# Side-chain replacements in a nanobody against a DUF5675 protein

The target was a DUF5675 domain-containing protein from Cyclobacteriaceae.

Target sequence: MILQLFRKYRPEKTVGFLMAEGKLITKTIEQTRIFPTPCIKEGKYEVLLKYNERRGWYLQIDNEPPDKYTIAPLDKGKYVPLLGIAPVLHWDRDVKFSKLATFKVLEALEKVFASGDRVWLEITEGDQDFLEDD

Starting nanobody, numbered sequentially rather than by an antibody scheme: QVQLVESGGGLVQAGGSLRLSCAASGYTSSIDAIGWFRQAPGKEREGVAAMILELGVRLYADSVKGRFTISRDKGKNTVYLQMDSLKPEDTATYYCAANLEDSPNFGYDQWGQGTQVTVSS

Computed backbone of the complex, before any changes:
Amino acid sequence: MILQLFRKYRPEKTVGFLMAEGKLITKTIEQTRIFPTPCIKEGKYEVLLKYNERRGWYLQIDNEPPDKYTIAPLDKGKYVPLLGIAPVLHWDRDVKFSKLATFKVLEALEKVFASGDRVWLEITEGDQDFLEDD
Amino acid sequence: QVQLVESGGGLVQAGGSLRLSCAASGYTSSIDAIGWFRQAPGKEREGVAAMILELGVRLYADSVKGRFTISRDKGKNTVYLQMDSLKPEDTATYYCAANLEDSPNFGYDQWGQGTQVTVSS
Repeated sequence: MILQLFRKYRPEKTVGFLMAEGKLITKTIEQTRIFPTPCIKEGKYEVLLKYNERRGWYLQIDNEPPDKYTIAPLDKGKYVPLLGIAPVLHWDRDVKFSKLATFKVLEALEKVFASGDRVWLEITEGDQDFLEDD
Repeated sequence: QVQLVESGGGLVQAGGSLRLSCAASGYTSSIDAIGWFRQAPGKEREGVAAMILELGVRLYADSVKGRFTISRDKGKNTVYLQMDSLKPEDTATYYCAANLEDSPNFGYDQWGQGTQVTVSS
């Protein structure tokens, strides 16, 4: 399965649409590309299902160094993730729905992971007109 | 405020089956997800399976895919782990754990006491 992330680089954060099979799954937020710890570079990455006691079950974006980037909810009280991709319902408000949005990503991947098939994430800059405000 | 109790462990021969239960009590409406973990002596605890309750999403570790099935009793606050085609390497203490609604991520805030599964060759 191929996930597609189409993003727009705002001054304060990177916003995007996460798509699968031509369907929108969620909106996303990432760090800016000019920050000392920027959003992950555009490209193609494998997405792995991982676990530990601190994070629970989580989605790792396979790159170097390992475990640096994930698809995971925003931390409570945060509006921009330090690292990785935060699924959200809205770009500019209400971070409490980031966990629900992340559950929708996991739901979309359930059958693919259950079958043992691989998941790929393609990250590209989207059309400016297509990435309008919420 | 949430308590979890595992049951159904025991001794079984390789190729056999067991069904583990995770019974939740207390403020069970606060539970977003139930996970199963296992720990063998001298090893780190590892994830086995999880269920996101409201969406019915099921997740499995690669080592158990096709052999283990997580399920829920809709009439009770109980999650099951059906373990088929058991191997000696499945021998471990099995824990269920809960991810709570107010947790910002999928970390597990409440843990059961564990149930022993021993698979003899």

The starting design lay across a target helix and the neighbouring strands. From CDR2, Ile52, Leu55 and Val57 covered the helix around target Phe103 and Leu106, while Ala50 and Leu59 met target Trp57. CDR3 placed Phe106 against the same helix and hydrogen-bonded to target Lys99. Salt bridges joined binder Asp32, Arg45 and Arg58 to target Lys99, Glu53 and Glu110, respectively.

All structures and outcomes were computed, with no laboratory measurement. Each variant was compared with its parent, the best design up to that point.

## V57S and G107Q

On a first assessment, V57S with G107Q seemed to hurt predicted binding severely. No reliable pose emerged. Val57 had packed against target Leu106, Glu107 and Glu110, whereas Gly107 had only grazed the target. A small, polar serine may cover the helix poorly, though the replacements were not separated.

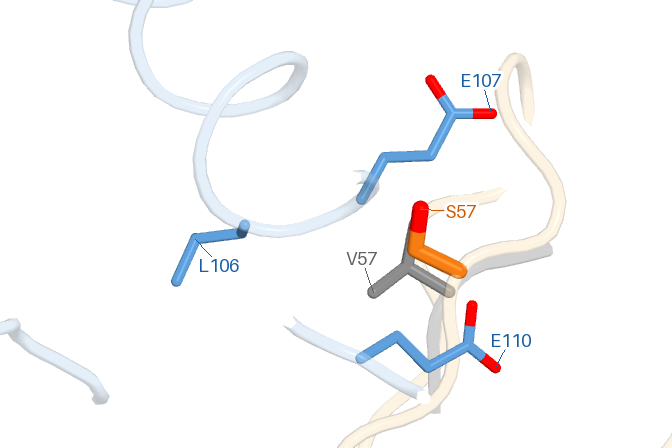
V57S near target Leu106, Glu107 and Glu110, with the old side chain gray, the new one orange and target residues blue. These views use one predicted model apiece and draw its polar contacts as dashes; the text goes by what most predictions agree on, which may be fewer bonds.

## D32Y and V57Y

Placed in the parent, D32Y and V57Y greatly impaired modelled binding. The pose became uncertain. Tyr32 could not reproduce the salt bridge to target Lys99, and Tyr57 may have been too bulky for the valine's place.

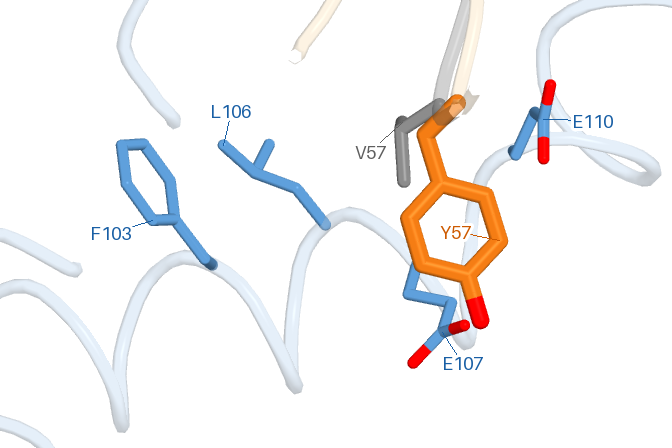
V57Y, overlaid on the parent's pose, with target Phe103, Leu106, Glu107 and Glu110.

## D32W and G107N

With D32W and G107N introduced, predicted affinity fell steeply. The model found no dependable placement. Tryptophan removed the CDR1 charge facing target Lys99, while asparagine may have restricted CDR3 where glycine had allowed flexibility.

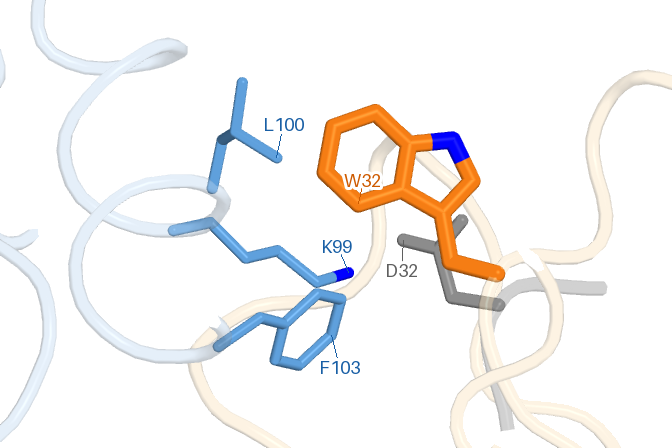
D32W beside target Lys99, Leu100 and Phe103.

## L55D and F106Y

With L55D and F106Y, the nanobody was expected to rank far below the parent. Its pose was unresolved. Leu55 had rested on target Phe103 and Glu107, where aspartate could be repelled. Phe106 had filled a largely nonpolar site lined by target Pro73, Phe103 and Leu106, possibly unsuited to a hydroxyl.

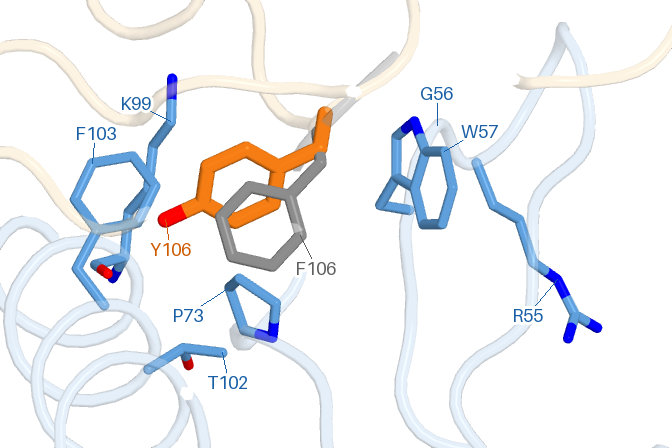
F106Y, overlaid on the parent's pose, among target residues including Trp57, Pro73 and Phe103.

## D32P and F106Y

Carrying D32P and F106Y, the variant was much impaired in predicted binding. Again no trustworthy pose formed. Besides repeating the tyrosine, it gave up the salt bridge to target Lys99 and constrained the CDR1 backbone.

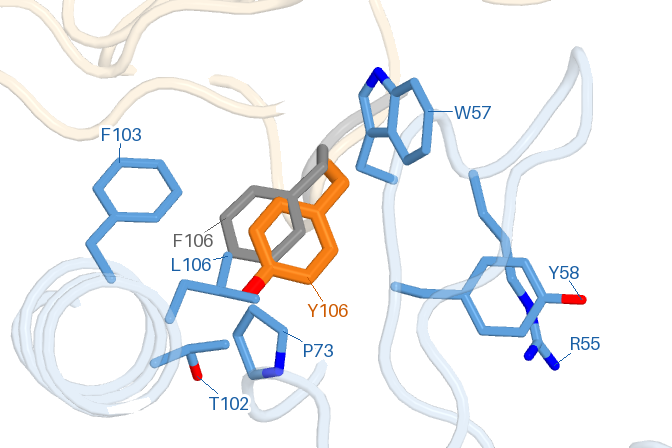
F106Y among target residues including Trp57, Pro73, Phe103 and Leu106.

## F106M and G107Q

The pair F106M and G107Q appeared to help predicted binding. Met106 touched less than phenylalanine had, retaining target Pro73 and Phe103. Gln107 packed on target Arg54 and hydrogen-bonded to its backbone, perhaps offsetting losses that included binder Pro104's contact with target Lys76. This variant became the parent. Since it shared G107Q with the first variant, suspicion for that earlier decline shifted toward V57S.

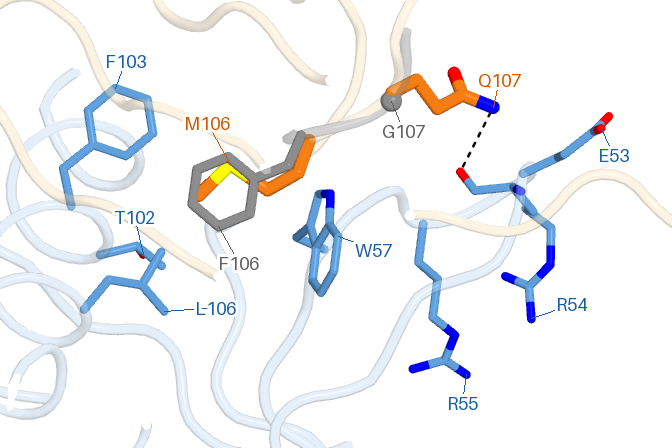
F106M and G107Q with target residues including Arg54, Trp57 and Phe103.

## A50Y and R58K

Swapped into the new parent, A50Y and R58K weakened computed binding. Lys58 kept the backbone hydrogen bond to target Glu110 but not the salt bridge. Tyr50 still met target Trp57, but binder Leu59 and Tyr108 lost contact with it, suggesting crowding.

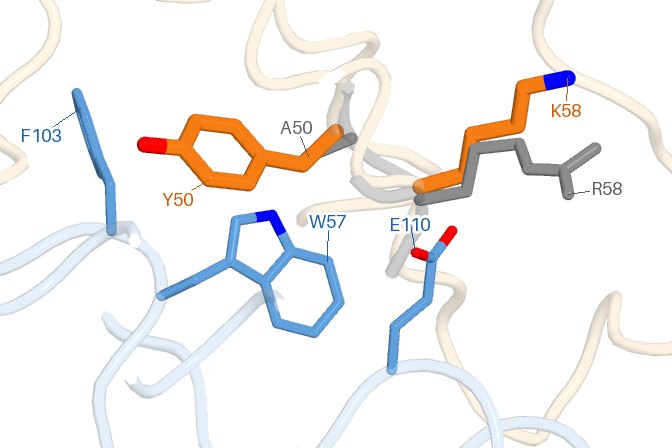
A50Y and R58K near target Trp57, Phe103 and Glu110.

## L55F and L100Y

Once L55F and L100Y were introduced, predicted affinity fell. Phe55 exchanged contact with target Lys104 for target Leu100, and Tyr100 preserved the backbone hydrogen bond to target Lys99. CDR3 gained further bonds to that lysine, but the Arg58 salt bridge and Gln107's packing disappeared, perhaps because the larger rings shifted the binder.

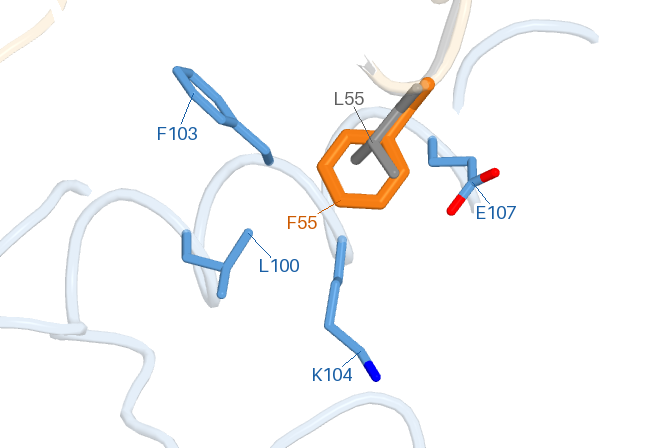
L55F against target Leu100, Phe103, Lys104 and Glu107.

## N105Q and Y108R

N105Q with Y108R likely placed the nanobody far below the parent in computed binding. No convincing pose remained. Asn105 had scarcely reached the target, but Tyr108 had packed on target Gly56 and Trp57. Arginine might be unwelcome so near target Arg54 and Arg55.

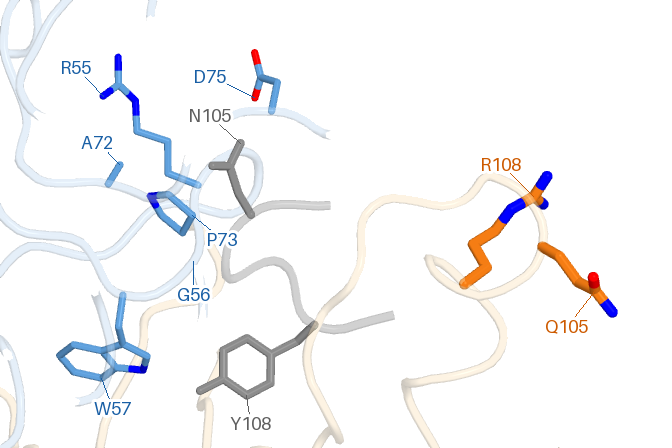
N105Q and Y108R, overlaid on the parent's pose, with target residues including Gly56, Trp57 and Pro73.

## D32E and Y108W

Bearing D32E and Y108W, the variant was predicted to bind much less well. Glu32 maintained the salt bridge to target Lys99. Trp108 kept target Trp57 but lost Gly56, and binder Gln107 stopped packing on target Arg54. These modest differences hardly explained so large a decline.

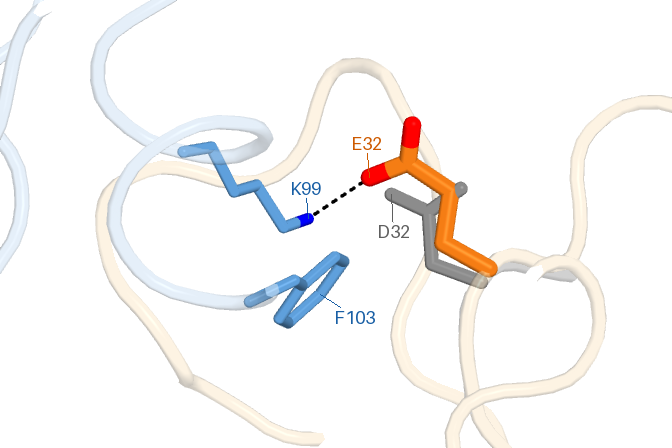
D32E beside target Lys99 and Phe103.

## V57T and Y108R

V57T together with Y108R seemed very damaging to predicted binding. The nanobody could not be placed reliably. Threonine preserved valine's shape but brought a hydroxyl to the helix contact. Its effect remained unclear, because Arg108 had already accompanied a similar decline.

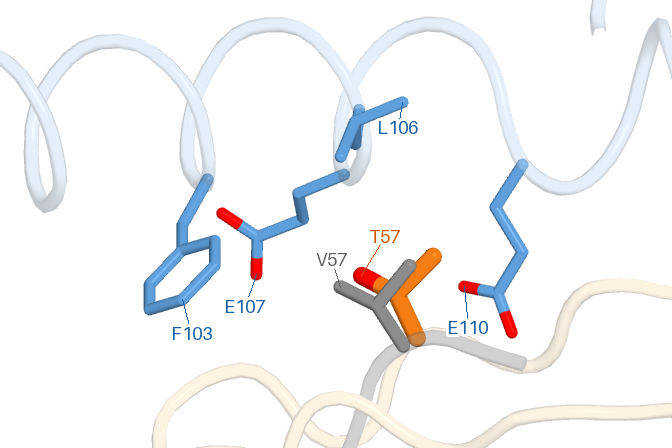
V57T, overlaid on the parent's pose, with target Phe103, Leu106, Glu107 and Glu110.

## L59V and L100F

Built into the parent, L59V and L100F sharply reduced modelled binding. The shorter Val59 still reached target Leu49 and Trp57, and Phe100 kept the backbone bond to target Lys99. Only Gln107's packing on target Arg54 vanished, leaving the size of the effect unexplained.

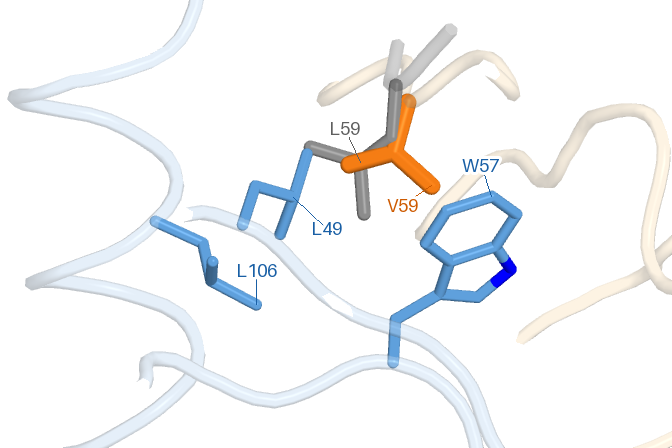
L59V near target Leu49, Trp57 and Leu106.

## A33S and N99M

With A33S and N99M in place, predicted affinity rose markedly. Position 33 made no persistent target contact before or after. Asn99 had hydrogen-bonded to target Lys99, whereas Met99 packed against both that lysine and target Phe103. The backbones of binder Glu101 and Ser103 picked up bonds to the lysine, although Asp32 stopped packing on it. Nonpolar cover plausibly suited this spot, but a contribution from Ser33 could not be excluded. Both replacements were carried forward.

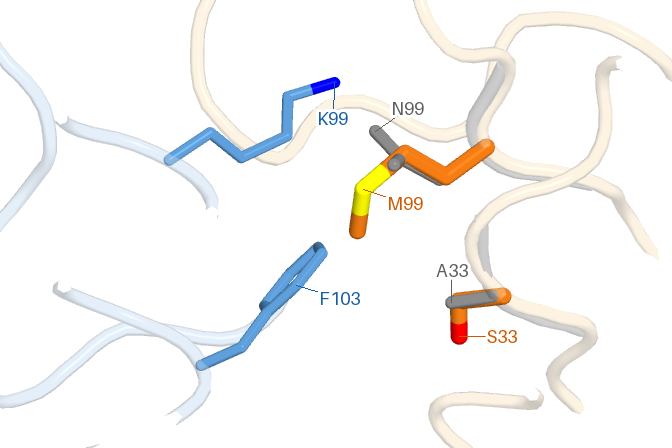
N99M and A33S with target Lys99 and Phe103.

## S103N and N105G

With S103N and N105G, the nanobody was expected to rank above the parent. Asn103 retained serine's backbone bond to target Lys99, and Gly105 formed one where asparagine had only brushed the surface, while binder Glu101 lost its own. Binder Asp32, Pro104 and Gln107 gained packing on target Lys99, Lys76 and Arg55, respectively. Glycine's flexibility may have let the loop settle. The pair was retained.

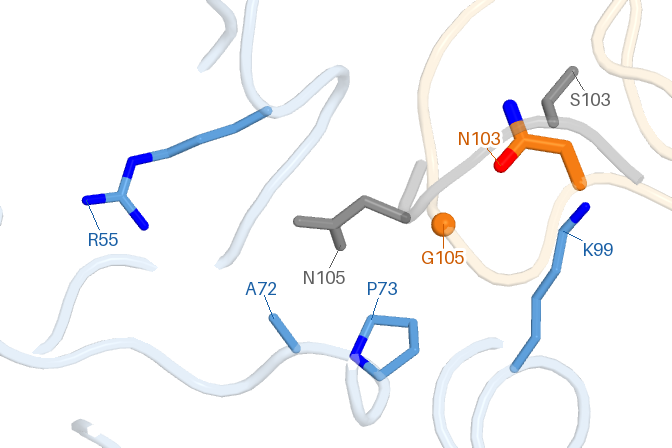
N105G and S103N near target Arg55, Ala72, Pro73 and Lys99.

## V57G and R58N

Carrying V57G and R58N, the variant was greatly weakened in computed binding. Gly57 gave up nearly all of valine's contact with the helix. Asn58 kept the backbone bond to target Glu110 but lacked the charge for a salt bridge. Either loss could have contributed.

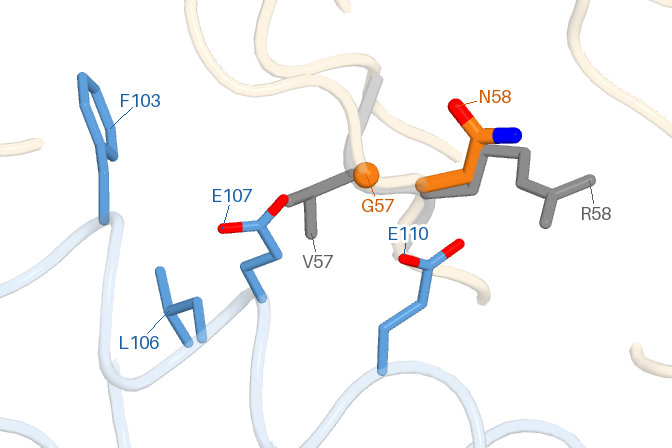
V57G and R58N beside target Phe103, Leu106, Glu107 and Glu110.

## M106F and Q107R

The combination of M106F and Q107R appeared to harm predicted binding badly. The restored phenylalanine touched more of the target, including Trp57 and Leu106. Arg107 still packed on target Arg54 and Arg55 but lost glutamine's hydrogen bond and put like charges together, and binder Pro104 left target Lys76. Broader contact at position 106 was evidently no guarantee of improvement.

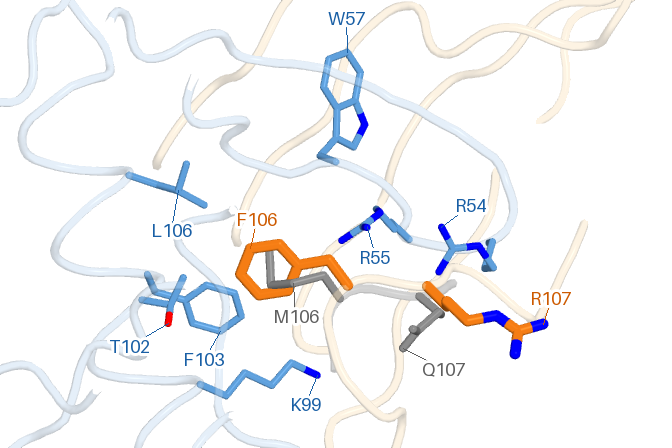
M106F and Q107R among target residues including Arg54, Arg55, Trp57 and Phe103.

## L55Q and L59Q

Introduced into the parent, L55Q and L59Q strongly impaired modelled binding. No credible pose survived. Leu55 had covered target Phe103 and Glu107, and Leu59 target Leu49, Trp57 and Leu106. Polar amides were probably poor substitutes on these mostly hydrophobic surfaces.

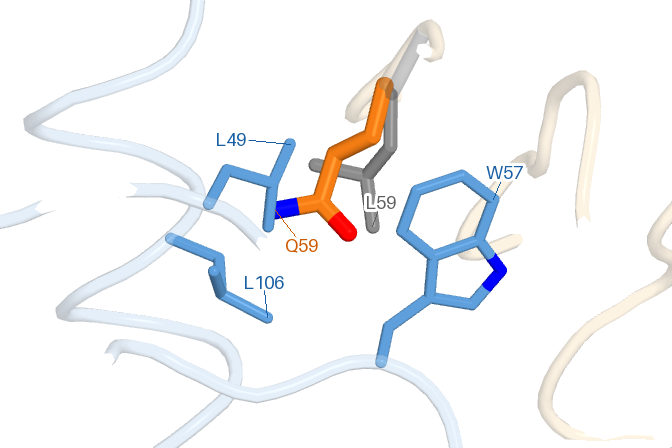
L59Q, overlaid on the parent's pose, with target Leu49, Trp57 and Leu106.

## What this target wants from a binder

The best design combined A33S, N99M, S103N, N105G, F106M and G107Q. It had a confidently modelled interface and was predicted to bind far better than the start.

Final sequence: QVQLVESGGGLVQAGGSLRLSCAASGYTSSIDSIGWFRQAPGKEREGVAAMILELGVRLYADSVKGRFTISRDKGKNTVYLQMDSLKPEDTATYYCAAMLEDNPGMQYDQWGQGTQVTVSS

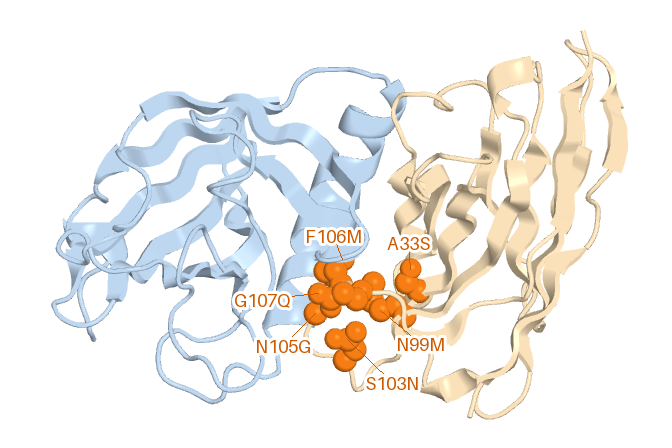
The final complex, with the target pale blue, the binder pale orange and side chains differing from the start as orange spheres.

The predictions favored aliphatic cover for target Phe103, Leu106 and Trp57, supplied by binder Ala50, Ile52, Leu55, Val57, Leu59, Met99 and Met106, with Tyr108 also resting on the tryptophan. Around this core, they favored Asp32 and several CDR3 backbone groups engaging target Lys99, Arg58 pairing with target Glu110, and a neutral glutamine at 107 bonding to the backbone of target Arg54. Gly105 belonged to the preferred loop.

Variants fared worse with polar residues at binder positions 55, 57 or 59, rings at 50, 55 or 100, tyrosine at 106, arginine at 107 or 108, or any tested replacement of Asp32, Val57, Arg58 or Tyr108. Because replacements always came in pairs, these preferences are inferences rather than isolated effects.